Q: How does a small helical protein cover a site rich in leucine, valine and phenylalanine while also satisfying the polar groups around it? That is the problem posed by this group 1 truncated hemoglobin, and the candidate is a 63-residue minibinder with two helices.

The target sequence is MRTTTRLFCVTLIALSFVSTAFAQQPTLYKRLGGYDALAAVTDDFIGRLATDPQIGRFFKGSSADSLKRIRQHVVDFLCNATGGPCFYIGRDMKTVHTGLNITEDDWNASVKHLVATLDKFKVPEREKNEVLAAISGLKGDIAGR

The starting binder is SDEEDEEALRRFRRRMERFRRRMREIAADPERDEAERRMARIMLMVVPPLAILLMVIFERRRQ

Predicted complex (target, then binder):
């Protein structure tokens, strides 16, 4: 019988003390710290990728305005997907498929930057290892294609 | 409750899978302009890792 890896790290349980009727909708978005938390993590991670000598090539040709739009799309998607008050309008369209040009080495380099982001936000080691294990399962879907 | 949390996680995973599929389609579409394809590739490198982080943090905060 396998023990599920629940989050056993004792963390700050200092919840908001606003005990009002407004607490009746605790979305995943709010539990994660809301828009500012999503934006802060996104900005740190994107900043590391954009300045990496290897991964930065994917950002080549992007204007400052284009980078702001990309960052905004990321934050808006995460906000919406976690139940926040943001709108993200995806498009569904069938197209001819070609390669993504993301190599396994690119993916591995991006993961190292993610670890640096996790360290900045003081994510405990156990949680970091869970993230890394789950990410390894995505490599085949994104890299080498 | 536990049940609401599990449903929220399932919904989040489904949106992530749909998002990943969509970005792969855009990035690989030769009829899209290069800026759009570049955006999709960047989104593929950024969003899935952040989404996993958010799920791990959520599990931690459930107790």
């Amino acid at each position: 019988m396998r023990t599920t890896t629940r989050l056993f790290c004792v963390t700050l349980i200092a919840l908001s003390f606003v005990s009002t009727a407004f607490a009746q909708q605790p979305t995943l978005y709010k539990r994660l710290g809301g828009y500012d938390a999503l934006a802060a993590v996104t900005d740190d991670f994107i900043g590391r990728l954009a300045t990496d000598p290897q991964i930065g090539r994917f950002f080549k040709g992007s204007s400052a305005d284009s980078l702001k739009r990309i960052r905004q799309h990321v934050v808006d998607f995460l906000c919406n997907a976690t139940g926040g008050p943001c709108f993200y309008i995806g498009r569904d369209m069938k197209t001819v498929h070609t390669g993504l040009n993301i190599t396994e080495d690119d993916w591995n380099a991006s993961v190292k930057h993610l670890v640096a982001t996790l360290d900045k936000f003081k994510v405990p080691e156990r949680e970091k290892n869970e993230v890394l294990a789950a990410i390894s399962g995505l490599k085949g879907d994104i890299a080498g294609r | 409750s536990d049940e609401e949390d599990e449903e929220a996680l399932r919904r989040f995973r489904r949106r992530m899978e749909r998002f990943r599929r969509r970005m792969r389609e855009i990035a690989a579409d030769p009829e899209r302009d290069e800026a759009e394809r570049r955006m999709a590739r960047i989104m593929l490198m950024v969003v899935p890792p952040l989404a996993i982080l958010l799920m791990v943090i959520f599990e931690r905060r459930r107790q």

A: It takes nonpolar side chains of the right shape, plus partners for any polar groups that lose access to water. All structures and binding changes here are computed predictions, not measurements.

Q: Is R15W/R24L predicted to make the starting binder stickier?

A: No, less sticky in the prediction. In binder helix 1, R15 hydrogen-bonds to target N80 and rests against A81, while R24 lies against target L100. The variant cannot be placed reliably, so it is unclear whether the bulky tryptophan or a lost arginine is responsible.

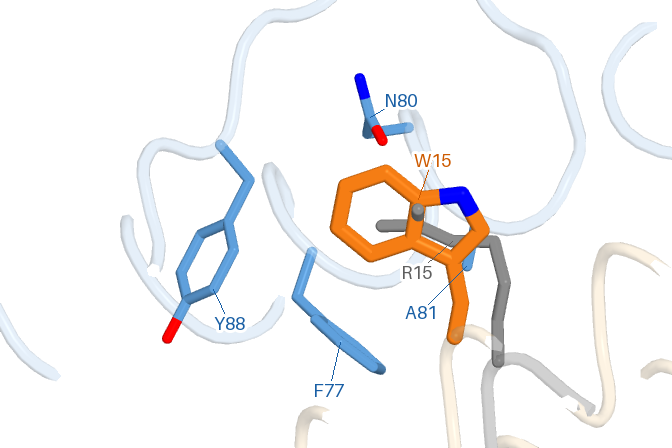
Binder mutation R15W is shown near target F77, N80, A81 and Y88, with the old side chain gray, the new one orange and target residues blue. In every panel, a dashed line is a polar contact in that particular model; a bond that most other predictions lack is treated as absent in the text.

Q: Should D5P/R22L weaken or strengthen binding?

A: It weakens predicted binding. In helix 1, binder D5 forms a salt bridge with target R31, and binder R22 hydrogen-bonds to the backbone of target R91. No dependable pose emerges, but neither replacement side chain can make those bonds, and proline may also disturb the helix.

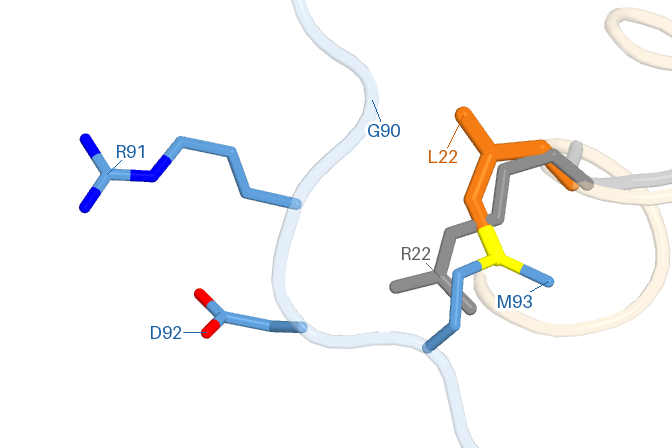
Binder mutation R22L is shown beside target G90, R91, D92 and M93.

Q: Does D29H/R32M reduce the modelled affinity?

A: No, modelled affinity stays about as it is. In the binder's loop, D29 touches target T95, whereas H29 meets M93, K94 and V96 and hydrogen-bonds to the K94 backbone. Binder R32 sits near the like charge of target R91; M32 removes that pairing and, along with binder I26, contacts target M93. These contacts look helpful and do not explain the flat result.

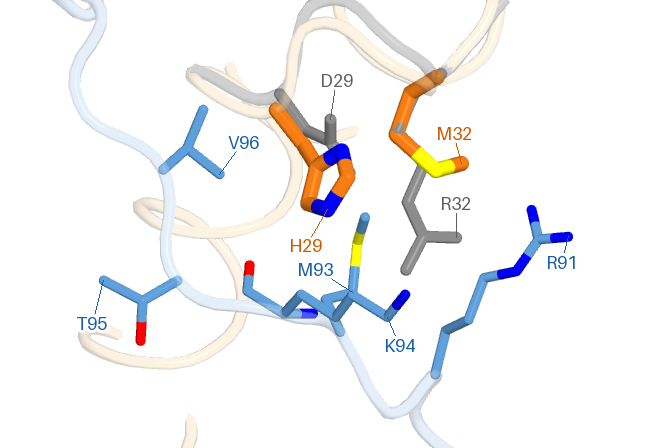
Binder mutations D29H/R32M appear with target R91, M93, K94, T95 and V96.

Q: In deciding what to keep, should I expect D29N/R60A to bind worse than the current lead?

A: No, expect about the same, so the starting design stays. Binder N29 gives up the loop contact with target T95, and contacts with target H97 and G61 also lapse. In helix 2, A60 touches target E127 as R60 does, suggesting that the long, charged side chain is dispensable.

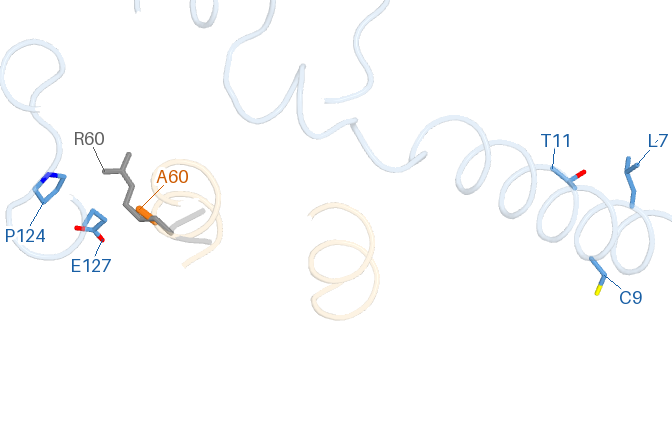
Binder mutation R60A is shown with target residues including P124 and E127.

Q: Would R15A/R20M count as affinity-maturing?

A: No, predicted affinity stays flat. Binder A15 loses the hydrogen bond to target N80 and only grazes F77 and A81. Also in helix 1, R20 contacts target L138 and forms a salt bridge with D141, while M20 leans on I142 instead. Neither polar bond appears essential.

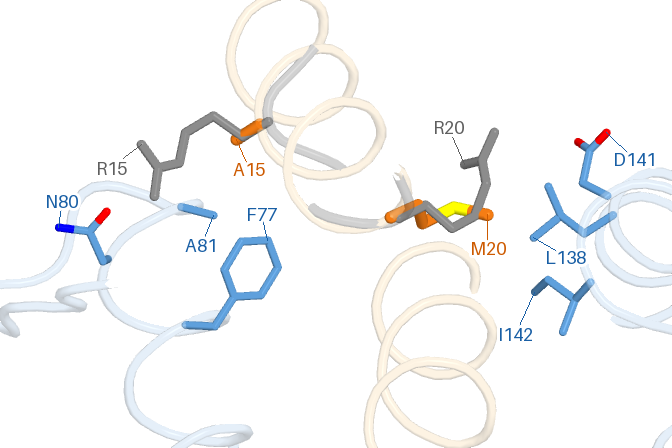
Binder mutations R15A/R20M appear with target F77, N80, A81, L138, D141 and I142.

Q: Suppose I claim that A28H/L44A should bind better than the current lead. Do you agree?

A: I disagree; it is predicted to bind worse. Binder A28, at the end of helix 1, sits against target H97 and T98, its backbone hydrogen-bonding to T98. Binder L44 in helix 2 contacts target L100. Histidine may crowd the first spot or alanine underfill the second, but the variant's placement is too uncertain to tell.

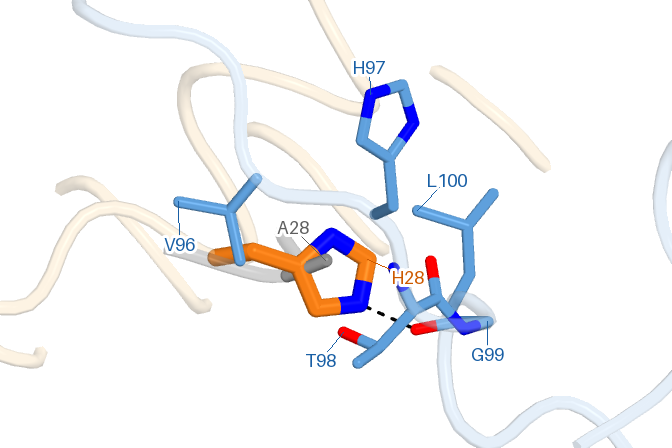
Binder mutation A28H is shown beside target V96 through L100.

Q: Does F12M/I42R make the binder stickier?

A: No, it is predicted to be far less sticky. Binder F12 in helix 1 nestles against target L28, A81 and T82, and I42 in helix 2 against target F58, F59 and I70. No trustworthy pose results. Burying arginine's charge among nonpolar residues is a plausible cause, although this pair does not isolate it.

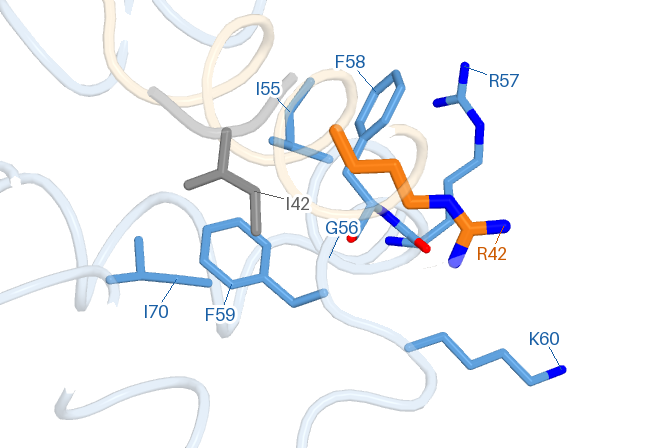
Binder mutation I42R is laid onto the earlier design's pose near target I55, F58, F59 and I70.

Q: Does R38H/R61D weaken or strengthen binding?

A: It greatly strengthens predicted binding, and both mutations carry forward in the current lead. In helix 2, binder R38 contacts target F58 and hydrogen-bonds to S62 and the G61 backbone. H38 still touches target F58 but bonds to its backbone and to T98, while resting on T95. Binder D61 loses R61's bond to the backbone of target R31 and finds no lasting partner.

The pose also shifts, bringing binder M23 onto target M93 and binder R24 from target L100 into a salt bridge with D141. The compact histidine may suit the space between target F58 and T98, but the gain belongs to the pair.

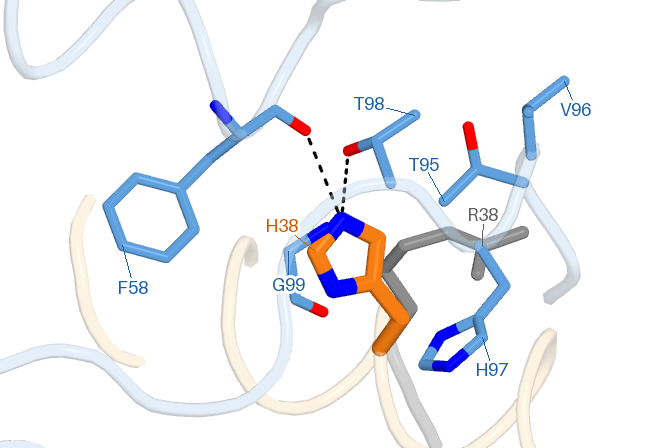
Binder mutation R38H is shown with the old binder laid onto the new pose, near target F58, T95, H97 and T98.

Q: Does L50V/A51L reduce the binder's affinity?

A: Yes, computed affinity falls sharply. In helix 2, binder L50 fits against target T42, F45 and L78, while A51 just brushes L78. The variant has no reliable placement. Valine may fall short of that nonpolar patch, or leucine at 51 may need more room than is available.

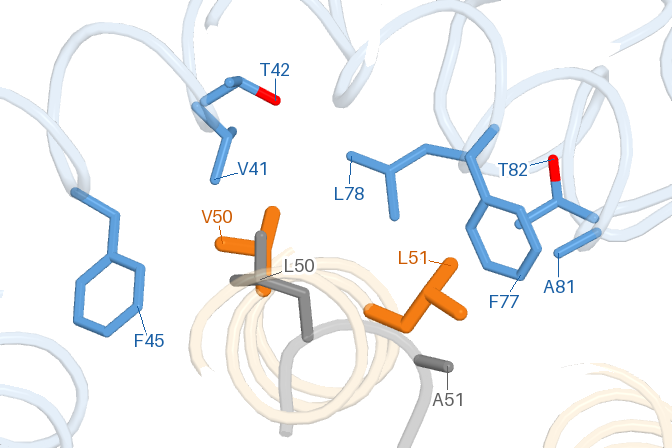
Binder mutations L50V/A51L appear among target residues including T42, F45, F77 and L78.

Q: As a candidate to keep, should A40I/M45V bind worse than the current lead?

A: Yes, it is expected to bind far worse. Binder A40 lightly touches target M93, and binder M45 reaches target I55, I102 and S110. The new contacts are uncertain. Both replacements branch close to the backbone, which could strain helix 2, and valine lacks methionine's reach.

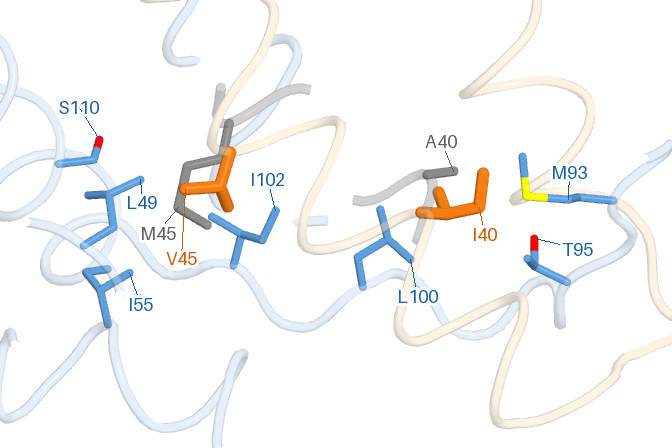
Binder mutations A40I/M45V appear with target residues including I55, M93, I102 and S110.

Q: Would H38R/L53M mature the affinity?

A: No, it severely erodes predicted affinity. Binder R38 still touches target F58 but lacks histidine's hydrogen bonds and its T95 contact, and binder D33 loses a salt bridge with target K94. Further along helix 2, M53 keeps L53's contact with target L118 and adds V41 and T117. The losses point toward position 38, though only by inference.

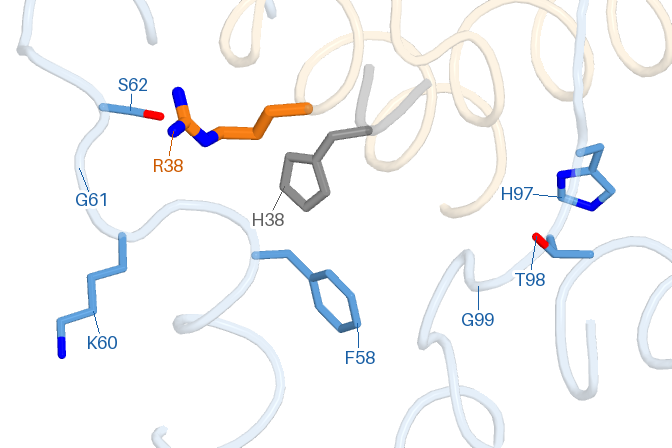
Binder mutation H38R is shown near target F58, G61, S62, H97 and T98.

Q: My claim is that D5E/F12G should be a better binder than the current lead. Agree or disagree?

A: Disagree; it is modelled as binding far worse. Binder E5 preserves the salt bridge with target R31. G12, however, scarcely reaches target A81, where F12 covers L28, A81 and T82. Glycine probably leaves that patch bare and may loosen helix 1.

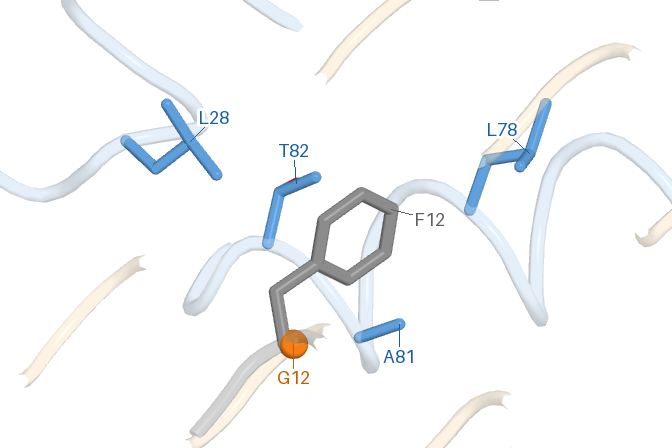
Binder mutation F12G is shown with target L28, L78, A81 and T82.

Q: Does R15K/M39Y make the binder stickier?

A: Yes, it is predicted to be stickier, and both mutations join the current lead. Binder K15 stays against target A81 but drops R15's bond to the N80 backbone. In helix 2, Y39 keeps M39's contacts with target I70, H73, M93 and K94, loses T95, and adds hydrogen bonds to H73 and Y88. A ring with a polar tip plausibly suits these mixed surroundings, though either mutation could contribute.

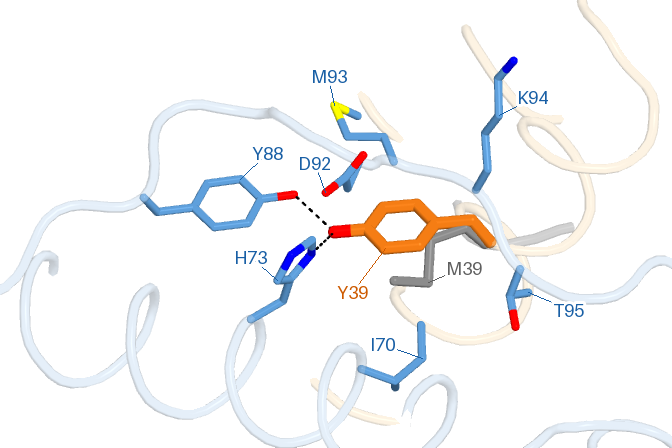
Binder mutation M39Y appears among target I70, H73, Y88, M93 and K94.

Q: Should A35G/M45L weaken or strengthen binding?

A: Neither; predicted binding is steady, and the current lead stands. Early in helix 2, binder G35 loses alanine's contact with target K94 but keeps the backbone-to-backbone hydrogen bond with T95. Binder L45 retains target I102 and trades I55 and S110 for F58, so leucine seems an adequate nonpolar substitute.

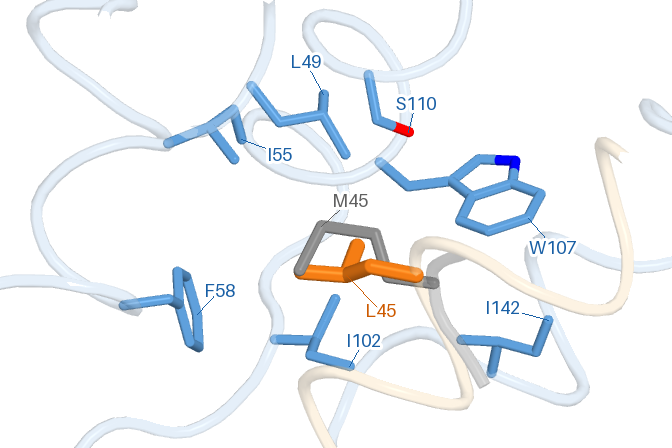
Binder mutation M45L is shown near target I55, F58, I102 and S110.

Q: Does A35G/I57V reduce affinity?

A: No, computed affinity is about unchanged. Binder G35 again holds the backbone bond to target T95, which needs no side chain. Late in helix 2, I57 rests on target V123, while the shorter V57 only skims it, apparently at little cost.

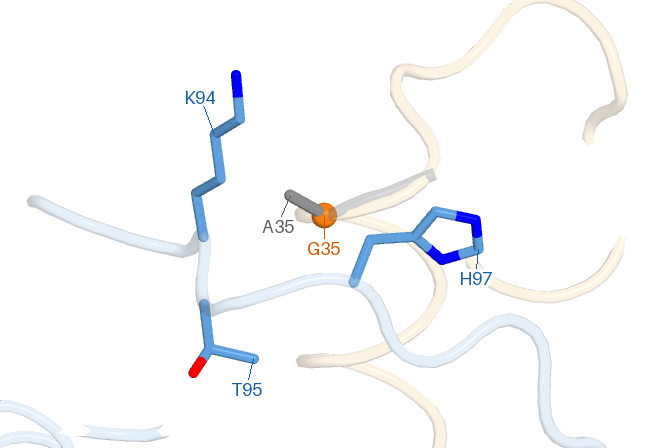
Binder mutation A35G appears beside target K94, T95 and H97.

Q: Before keeping or discarding L50W/V56D, should I expect it to bind worse than the current lead?

A: Yes, far worse by prediction, with no convincing pose. Tryptophan may overfill the space binder L50 occupies against target T42, F45 and L78. In the same helix, V56 lies against target E127, E130 and V131, where aspartate would risk repulsion from the glutamates. Either could account for the drop.

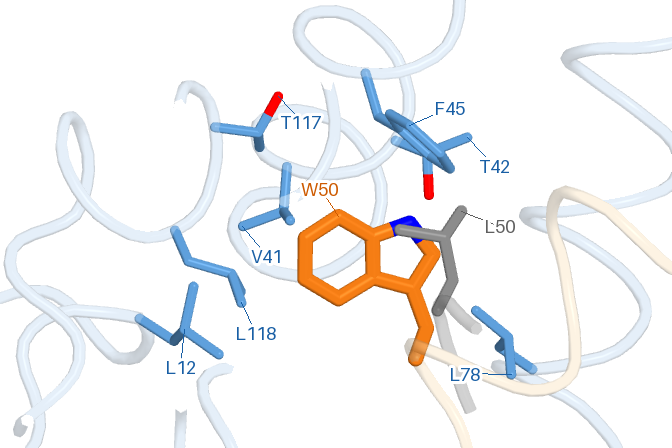
Binder mutation L50W is shown among target V41, T42, F45, L78 and L118.

Q: Would F12M/Y39M be considered affinity-maturing?

A: No, modelled affinity stays level, and neither mutation is kept. Binder M12 holds target A81 and T82 but loses L28. Binder M39 gives up the hydrogen bonds to target H73 and Y88 and regains T95, while binder K15 gains a bond to target N80. This cautions against crediting tyrosine alone for the R15K/M39Y gain. It also makes I42R the likelier cause of the F12M/I42R loss.

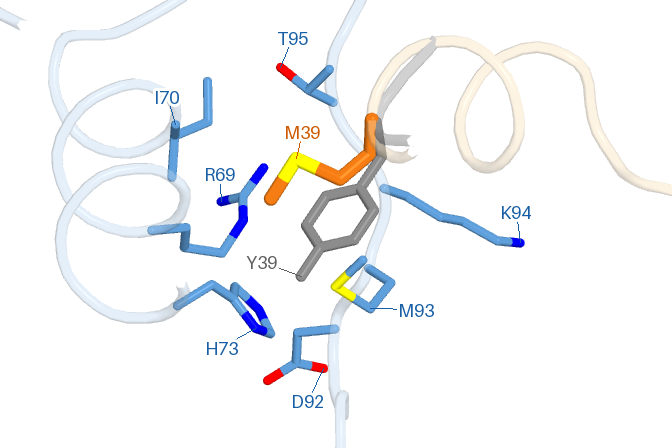
Binder mutation Y39M appears with target I70, H73, M93, K94 and T95.

Q: Take the claim that H38R/V56I should bind better than the current lead. Do you agree?

A: I disagree; it is predicted to bind far worse. Binder I56 keeps valine's contacts with target E127, E130 and V131. Binder R38 still touches target F58 but loses the bond to its backbone and the contacts with T95, H97 and T98. The salt bridge from binder D33 to target K94 disappears again. Two large losses sharing H38R strongly suggest that histidine matters.

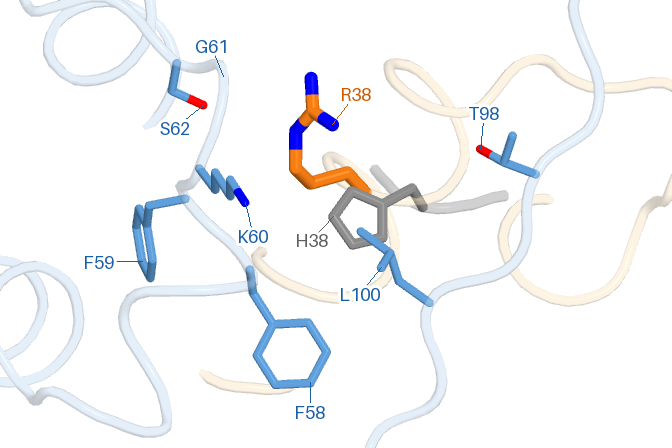
Binder mutation H38R is shown near target F58, G61, S62, T98 and L100.

Q: Which design comes out best overall?

A: The one carrying R15K/R38H/M39Y/R61D, which is predicted to bind far better than the start, with a confidently modelled interface.

Its sequence is SDEEDEEALRRFRRKMERFRRRMREIAADPERDEAERHYARIMLMVVPPLAILLMVIFERDRQ

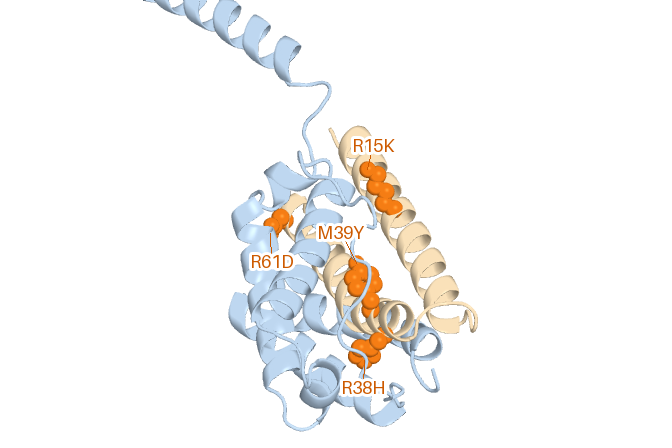
The whole final complex shows the target in pale blue and the binder in pale orange, with side chains that differ from the start as orange spheres.

Q: What does this target want from a binder?

A: The predictions favor a nonpolar face on binder helix 2: I42 against target F59 and I70, methionine or leucine at 45 against target I102, and L50 against target T42, F45 and L78. Binder V46, V47, P49 and I52 extend that face, though no variant probes them. Near the target loop holding M93 through T98, they favor histidine at binder position 38 and accept tyrosine or methionine at 39. On helix 1, position 12 appears to need a substantial nonpolar side chain, such as phenylalanine or methionine. Binder positions 20, 29, 32, 35, 57 and 60 seem more forgiving.

Because the mutations come in pairs, the warnings are inferences. The predictions favor avoiding arginine at binder positions 38 and 42, glycine at 12, a smaller or much larger residue at 50, and a negative charge at 56 beside the target's glutamates.